A tyrosine on a β-strand, flanked by arginines, was the landmark of this site on the target, a NUMOD4 domain-containing protein from Thermoactinomyces (the sequence may be just one domain of it). Every structure and binding effect described here was computed, not measured.

Target sequence: MIDRQLLERWEPVKGYEGLYSISNYGRIRREQRVIINIRGNRQVIPEKILRPYYRRGWGKQITLRDRNGKVRTHLVDVLYRKHF

Starting minibinder, 94 residues: GAEMLEQMVDSLADASEDDDVVKKFQNIARRLKNAENLSKSDKRRELKNILSELSDFVEVDKNGGIKAKVEGYKEEIKMIIELIREELEELDND

In silico complex, binder last:
């Protein structure tokens, strides 16, 4: 692997602060969160490096959920350019 | 292809905070992945079953709350439904 950067750097995804981050390597991370589930119990939603998908004719995509519960599909390259 | 569809549904599961919704999407994603290993007729049957299940999530007002839990996913689920319909059309033309 050719590493042209010494360290992976992470920025909060604009519009999803506290929920998702994007790295200078183009990876997208769901941040760990603690919620109260429907039964009233504390639940930890774990941190995860998300797996984008490729849609022919559209490019690499990822689906994110904002703080209001709205789910949107994003082009990874567009997100990257907004942060780096 | 069914791999792209599996990944799209898996991405919805990753976006969900409700265990019931996560389990339903993960079940569908697994079935989409396995469908590539099926005969043409079995794949067609499985895709029709998945299509019906996804349509029920967004187009049928069912008591029990799953539609409310996926309301924020409505547009993404509709997109997946259309892609499954396209896959079924390709199977019929083959």
């Amino acid at each position: 692997m050719i590493d042209r950067q010494l360290l992976e750097r992470w920025e909060p995804v604009k519009g999803y602060e506290g929920l998702y981050s994007i790295s200078n390597y183009g990876r997208i991370r769901r941040e760990q969160r603690v919620i109260i589930n429907i039964r009233g119990n504390r639940q930890v939603i774990p941190e995860k490096i998300l797996r984008p998908y490729y849609r022919r004719g559209w490019g690499k995509q990822i689906t994110l959920r904002d703080r209001n519960g709205k789910v949107r599909t994003h082009l990874v390259d567009v997100l990257y350019r907004k942060h780096f | 292809g069914a791999e792209m569809l599996e990944q799209m549904v898996d991405s919805l599961a990753d976006a969900s905070e409700d265990d019931d919704v996560v389990k339903k999407f993960q079940n569908i994603a697994r079935r989409l992945k396995n469908a590539e290993n099926l005969s043409k007729s079995d794949k067609r049957r499985e895709l029709k079953n998945i299509l019906s299940e996804l349509s029920d999530f967004v187009e049928v007002d069912k008591n029990g709350g799953i539609k409310a839990k996926v309301e924020g996913y409505k547009e993404e689920i509709k997109m997946i439904i259309e892609l499954i319909r396209e896959e079924l059309e390709e199977l019929d033309n083959d």

That tyrosine, target Tyr53, lay against Gln7, Met8 and Ser11 of the binder's helix 1. The binder's acidic Glu6, Asp10, Asp14 and Glu17 paired with target Arg51, Lys48 and Arg33, while helix 4 met target Val71 and Thr73. All replacements were in the binder, and each round started from the best design so far, the parent sequence.

## Round 1

M8E+E17P ranked far worse than the starting design. Met8 had rested on target Tyr53, and loop residue Glu17 had paired with target Arg33 while lying across Ile35 and Ile45. No reliable complex was predicted. Either a charge beside the aromatic ring or a rigid proline in place of the salt bridge could have been responsible.

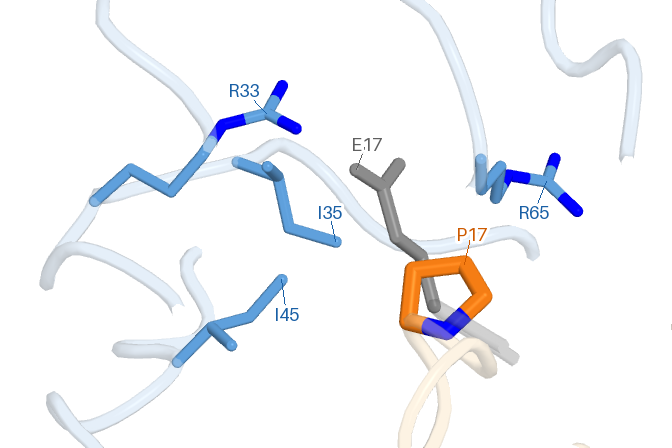
E17P near target Arg33, Ile35 and Ile45, with the old side chain gray, the new one orange and target residues blue. The close-ups each come from a single predicted structure, whose polar contacts are dashed; some don't hold up in repeat predictions, and the text doesn't count them.

## Round 2

D14E+E76D+M79L scored far below the parent sequence and left the binder's placement uncertain. Asp14 had engaged target Arg30, Lys48 and Leu50. On helix 4, Glu76 had hydrogen-bonded to target Thr73, which Met79 only grazed. Both acids kept their charge, so altered reach may have mattered, though the leucine could not be excluded.

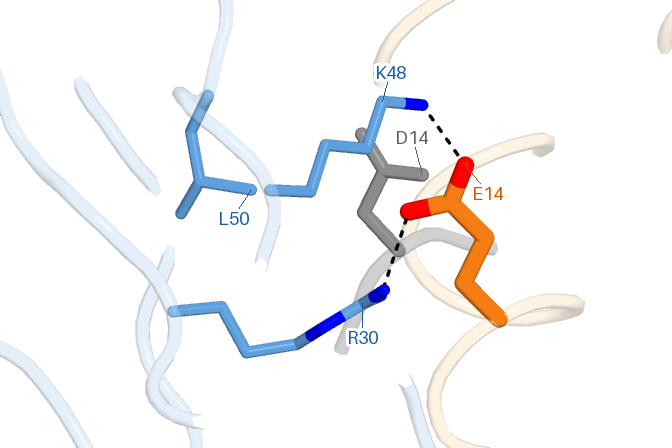
D14E beside target Arg30, Lys48 and Leu50.

## Round 3

S11N+R45A+M79E ranked better and became the parent sequence. Asn11 kept serine's contacts with target Tyr53 and the Thr63 backbone, and added a hydrogen bond to the Arg51 backbone. An amide suits such bridging because it has separate donor and acceptor groups. Glu79 turned a marginal contact with target Arg55 into a salt bridge. Either gain may have helped, while binder position 45 had no stable contact before or after.

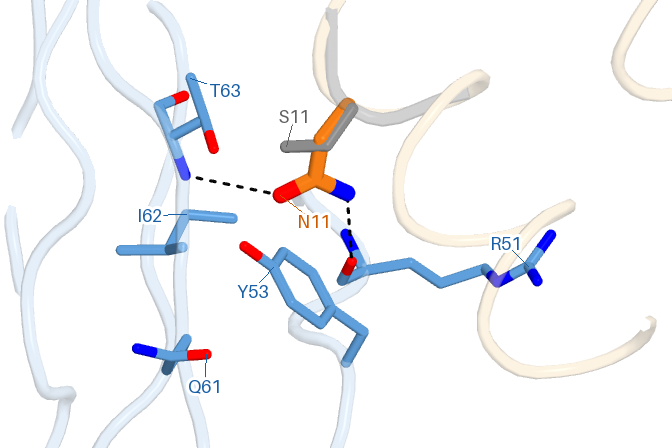
S11N among target Arg51, Tyr53 and Thr63.

## Round 4

With E6H+L12V+E76D, the design ranked far worse, and no dependable structure emerged. Glu6 had paired with target Arg51, Leu12 had brushed target Thr63 and Val71, and Glu76 had bonded to target Thr73. E76D had now featured in two large drops, which made it a suspect without isolating it.

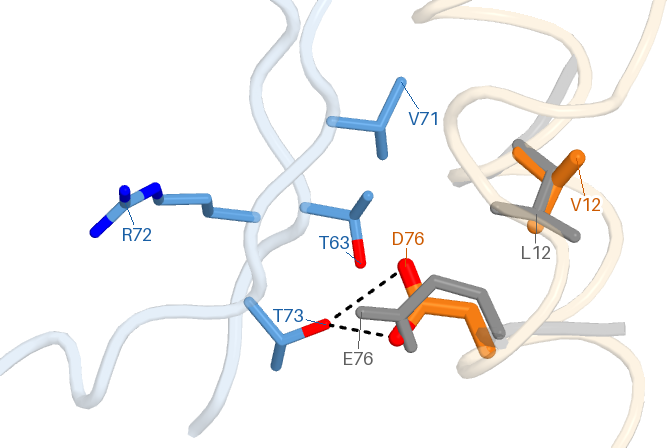
E76D and L12V near target Thr63, Val71 and Thr73.

## Round 5

E6P+D14A+A15L scored far below the parent sequence, with no convincing placement. It removed acids that had paired with target Arg51 and Lys48, and put proline, which lacks a backbone hydrogen-bond donor, into helix 1. Ala15 had lightly touched target Tyr20, Thr63 and Arg65, perhaps in a space too small for leucine.

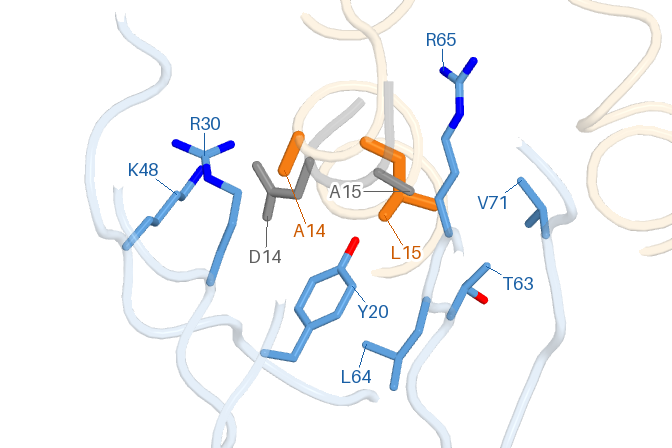
A15L and D14A with target Tyr20, Arg30, Lys48, Thr63 and Arg65.

## Round 6

Q7Y+M8Q ranked about level with the parent sequence and was not kept. Both positions still lay against target Tyr53, and the broad ring of Tyr7 also reached target Arg51. Binder Asp10 gained a salt bridge to target Lys48, but the added contacts brought no clear benefit.

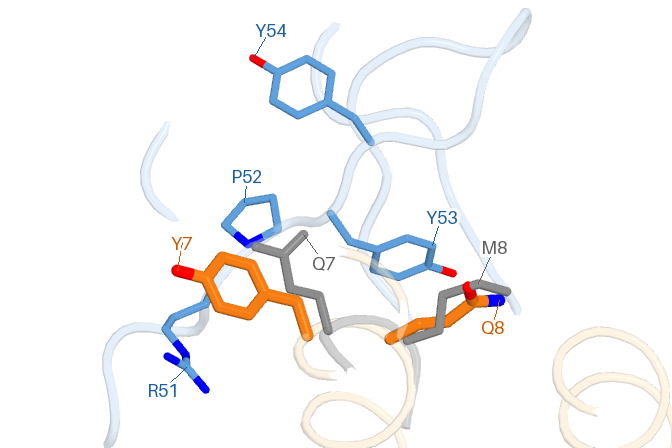
Q7Y and M8Q beside target Arg51 and Tyr53.

## Round 7

N11Q+Y73R ranked worse. The longer Gln11 retained asparagine's contacts and added others, including a hydrogen bond to the backbone of target Gln61. On helix 4, Tyr73 had leaned on target Arg65 and Val71. Arginine kept the valine contact but brought a positive charge close to Arg65, and that repulsion plausibly outweighed any gain at position 11.

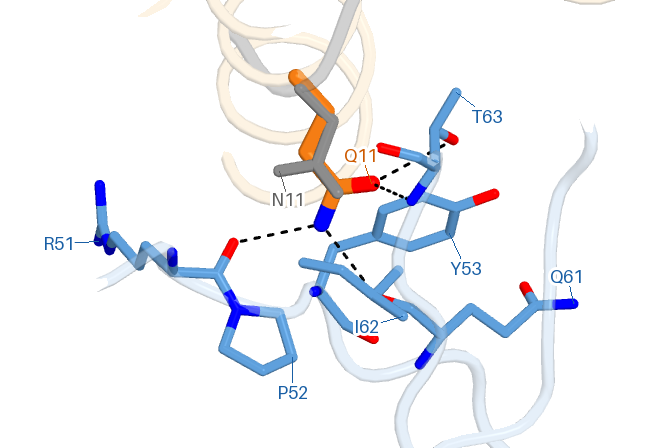
N11Q among target Arg51, Tyr53, Gln61 and Thr63.

## Round 8

Q7W+L12H scored far below the parent sequence and gave no trustworthy complex. Gln7 had sat against target Tyr53, and Leu12 at the fringe of target Thr63 and Val71. Position 7 had already accepted a ring, so the trouble may have been tryptophan's extra bulk or the polar histidine at position 12.

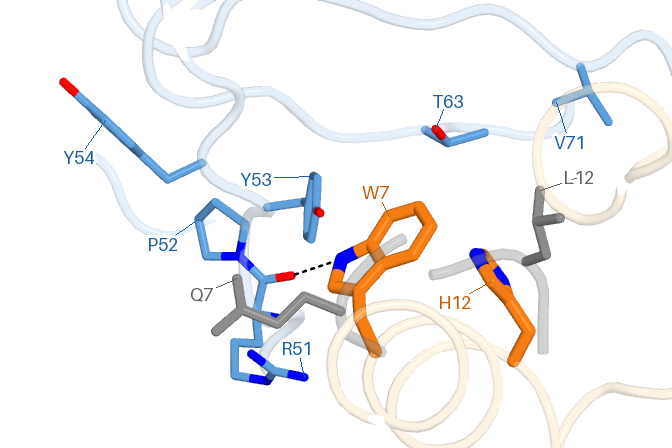
Q7W and L12H near target Arg51, Tyr53, Thr63 and Val71.

## Round 9

M4Q+E6Q+E76Q left the ranking essentially unchanged, and the parent sequence stayed. Position 4 moved from target Arg55 to a hydrogen bond with the Tyr54 backbone. Gln6 lost the salt bridge to target Arg51, and Gln76 traded its bond to target Thr73 for contact with Val71. Neither acid appeared indispensable.

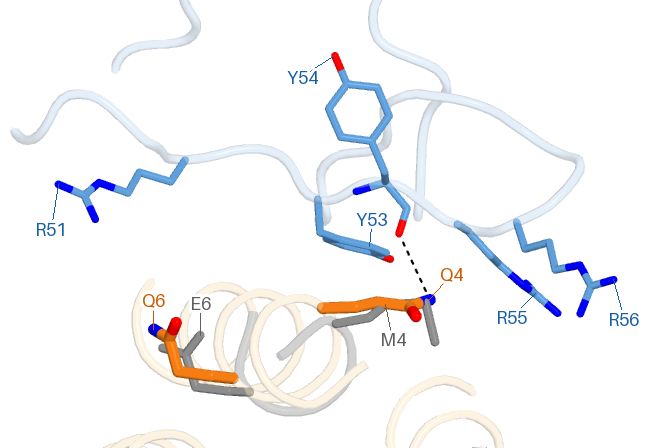
M4Q and E6Q near target Arg51, Tyr54 and Arg55.

## Round 10

Q7Y+M8A+E79D scored above the parent sequence, and all three replacements were carried forward. Tyr7 again spanned target Arg51 and Tyr53, and the small Ala8 still reached Tyr53. Asp79 kept the salt bridge to target Arg55 and also nestled against it. Since Q7Y had featured in the level result of round 6, the difference probably lay with Ala8, Asp79 or their combination with the tyrosine.

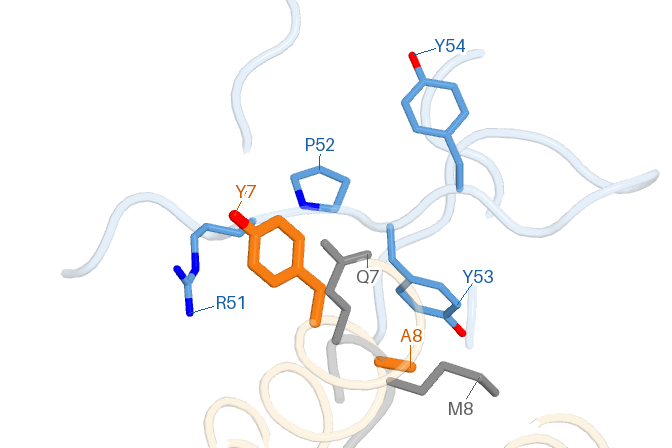
Q7Y and M8A beside target Arg51 and Tyr53.

## Round 11

N11I+A15F ranked far worse, with no credible binding mode. Isoleucine's side chain could not supply the hydrogen bonds Asn11 had made to the target backbone at Arg51 and Thr63. Phenylalanine also added a large ring where Ala15 had skimmed the target, so lost bonds and crowding were both plausible.

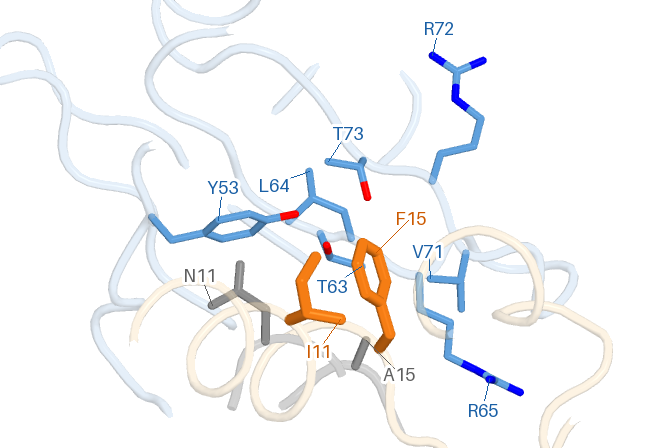
N11I and A15F laid onto the earlier design's pose, near target Tyr53, Thr63, Arg65 and Val71.

## Round 12

M4D+D19Q+D79E scored about the same and was dropped. Asp4 added a backbone hydrogen bond to target Tyr54, and Glu79 reached target Tyr53 and Gln61 while holding Arg55. On helix 2, Gln19 lost aspartate's hydrogen bond to target Gln43. These effects may have cancelled, or each may have been small.

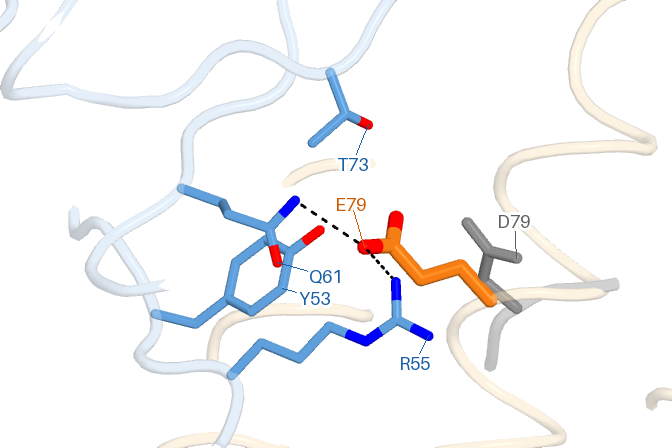
D79E with target Tyr53, Arg55 and Gln61.

## Round 13

D20L+Y73L+D79E also ranked alongside the parent sequence, which was retained. Leu20 settled against target Arg39, which aspartate had hardly reached, and Glu79 preserved the salt bridge to target Arg55. Leu73 covered target Val71 as tyrosine had, suggesting that this nonpolar contact did not require a ring.

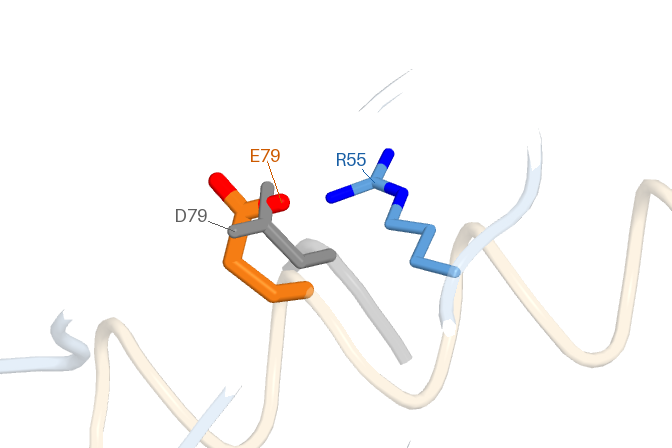
D79E beside target Arg55.

## Round 14

Y7F+D14Y scored far below the parent sequence, and the binder could not be placed reliably. Phe7 preserved the ring that had lain on target Arg51 and Tyr53, losing only a hydroxyl. The likelier cause was Tyr14, a bulky neutral residue replacing an acid that by then paired with both target Arg30 and Lys48.

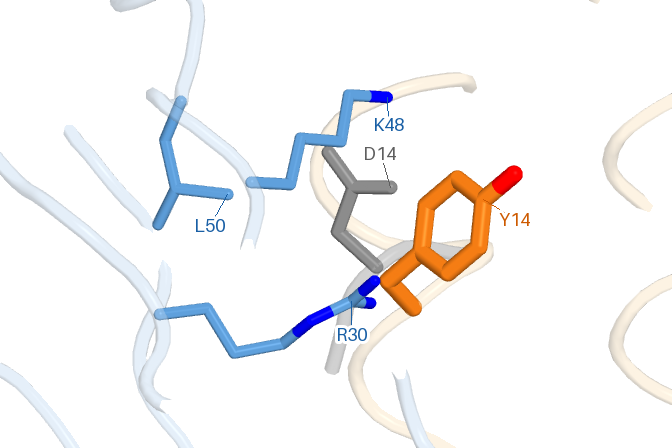
D14Y laid onto the earlier design's pose, beside target Arg30, Lys48 and Leu50.

## Round 15

M4V+D10R+E86D made little difference to the ranking and was not adopted. Val4 kept only a faint contact with target Tyr54, and Asp86 lost a marginal one with target Arg56. Arg10 gave up salt bridges to target Lys48 and Arg51. The contacts did not clearly explain why this charge reversal was tolerated, although a new hydrogen bond from binder Tyr7 to target Arg51 may have compensated.

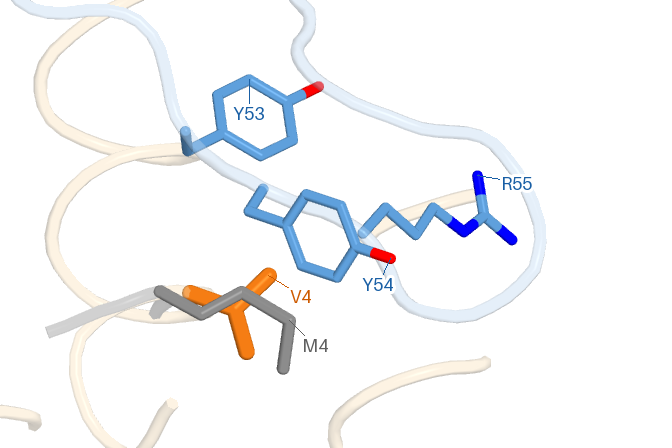
M4V near target Tyr53, Tyr54 and Arg55.

## Round 16

D10E+Y73F ranked better and became the parent sequence. Glu10 held the same salt bridges to target Lys48 and Arg51, Phe73 stayed on target Val71, and Tyr7 gained a hydrogen bond to target Arg51. A longer acid or a less polar ring may have fitted more comfortably, but the nearly identical contacts left the cause open.

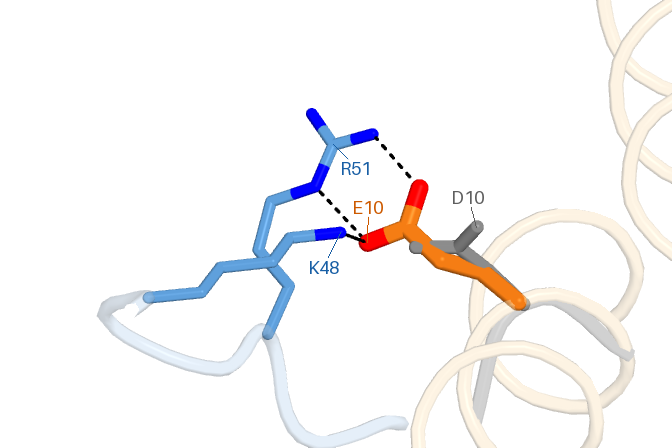
D10E with target Lys48 and Arg51.

## Round 17

A15G+D18E+K69E ranked far worse and yielded no reliable complex. Loop residue Asp18 had only brushed target Ile38 and Arg39. Binder Lys69 had sat near that same arginine, so an acid there might have been expected to relieve repulsion. The old contacts did not explain the drop, though glycine at position 15 could have loosened helix 1.

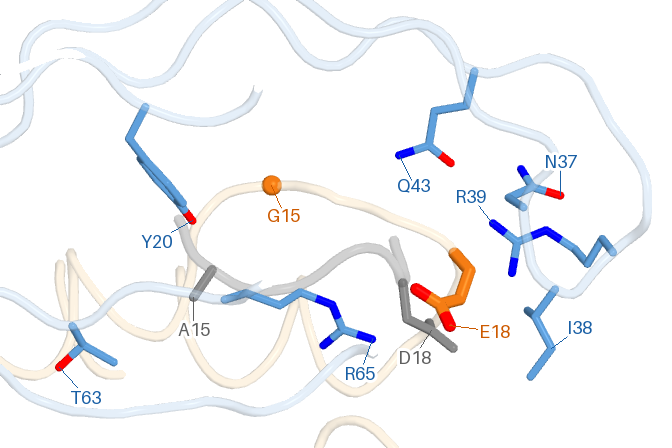
A15G and D18E laid onto the earlier design's pose, near target Tyr20, Ile38, Arg39 and Arg65.

## Round 18

A8I+E10D+A15D scored far below the parent sequence, again without a dependable structure. Aspartate at position 10 had served in earlier parents, pointing suspicion at the other two replacements. β-branched Ile8 may have fitted poorly against target Tyr53, or Asp15 may have forced a charge into alanine's space by target Tyr20 and Thr63.

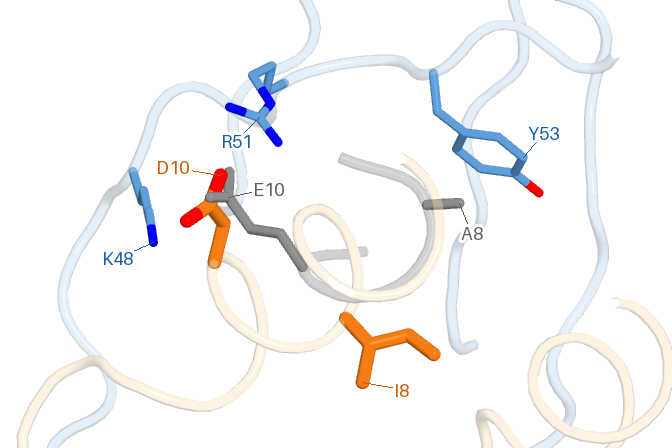
E10D and A8I near target Lys48, Arg51 and Tyr53.

## Round 19

M4Q+E76L+D79E ranked on a par with the parent sequence and was not kept. Gln4 added a bond to the backbone of target Tyr54, and position 76 shifted from target Val71 to Thr63. Where Asp79 now only grazed target Arg55, Glu79 restored the salt bridge and bonded to target Tyr53. Once more, extra contacts did not lift the ranking.

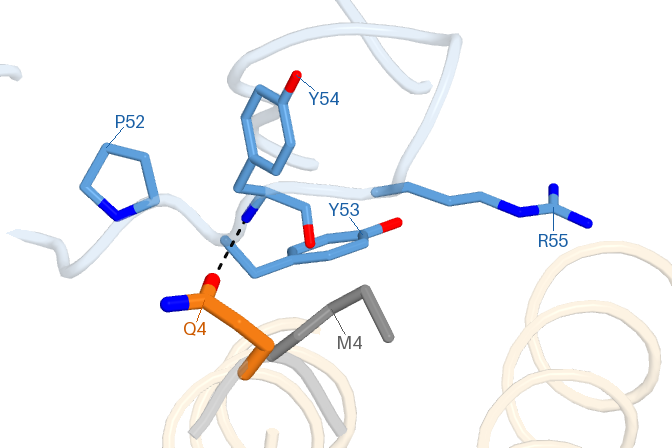
M4Q beside target Tyr53 and Tyr54.

## The best design

The design from round 16 was the overall best and ranked far better than the start. It carried Q7Y+M8A+D10E+S11N+R45A+Y73F+M79D, and its interface was predicted with confidence.

Final sequence: GAEMLEYAVENLADASEDDDVVKKFQNIARRLKNAENLSKSDKRAELKNILSELSDFVEVDKNGGIKAKVEGFKEEIKDIIELIREELEELDND

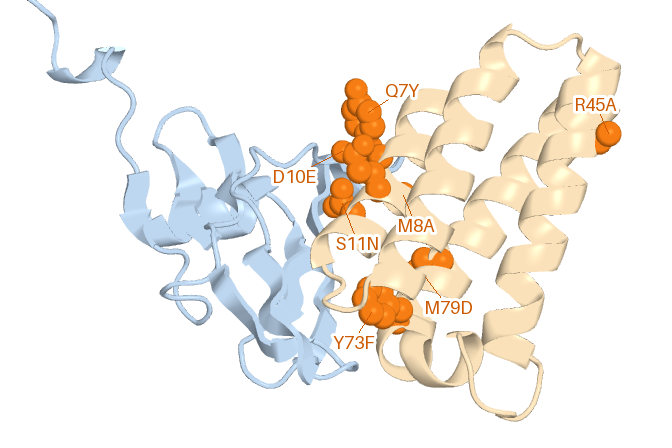
The final complex, with the target pale blue, the binder pale orange and side chains that differ from the start as orange spheres.

The predictions favored a binder whose helix 1 covered target Tyr53 and offered acids to the nearby basic residues. That meant tyrosine at position 7, alanine at 8, asparagine at 11 to bridge the target backbone, and aspartate at 14 for target Arg30 and Lys48. Binder Glu17, Asp19 and Asp20 extended the charge pairing to target Arg33, Arg65 and Arg39, although the acids at binder positions 6, 10, 19 and 20 appeared replaceable. On helix 4, the favored designs had an uncharged, hydrophobic side chain at 73 against target Val71 and an acid at 79 near target Arg55. Binder position 4 was permissive.

The predictions disfavored designs that replaced binder Leu12, Asp14 or Ala15, or that carried proline at 6 or 17, glutamate or isoleucine at 8, isoleucine at 11, arginine at 73 or aspartate at 76. Each of these came with other replacements, so they were grounds for caution rather than isolated causes of weaker predicted binding.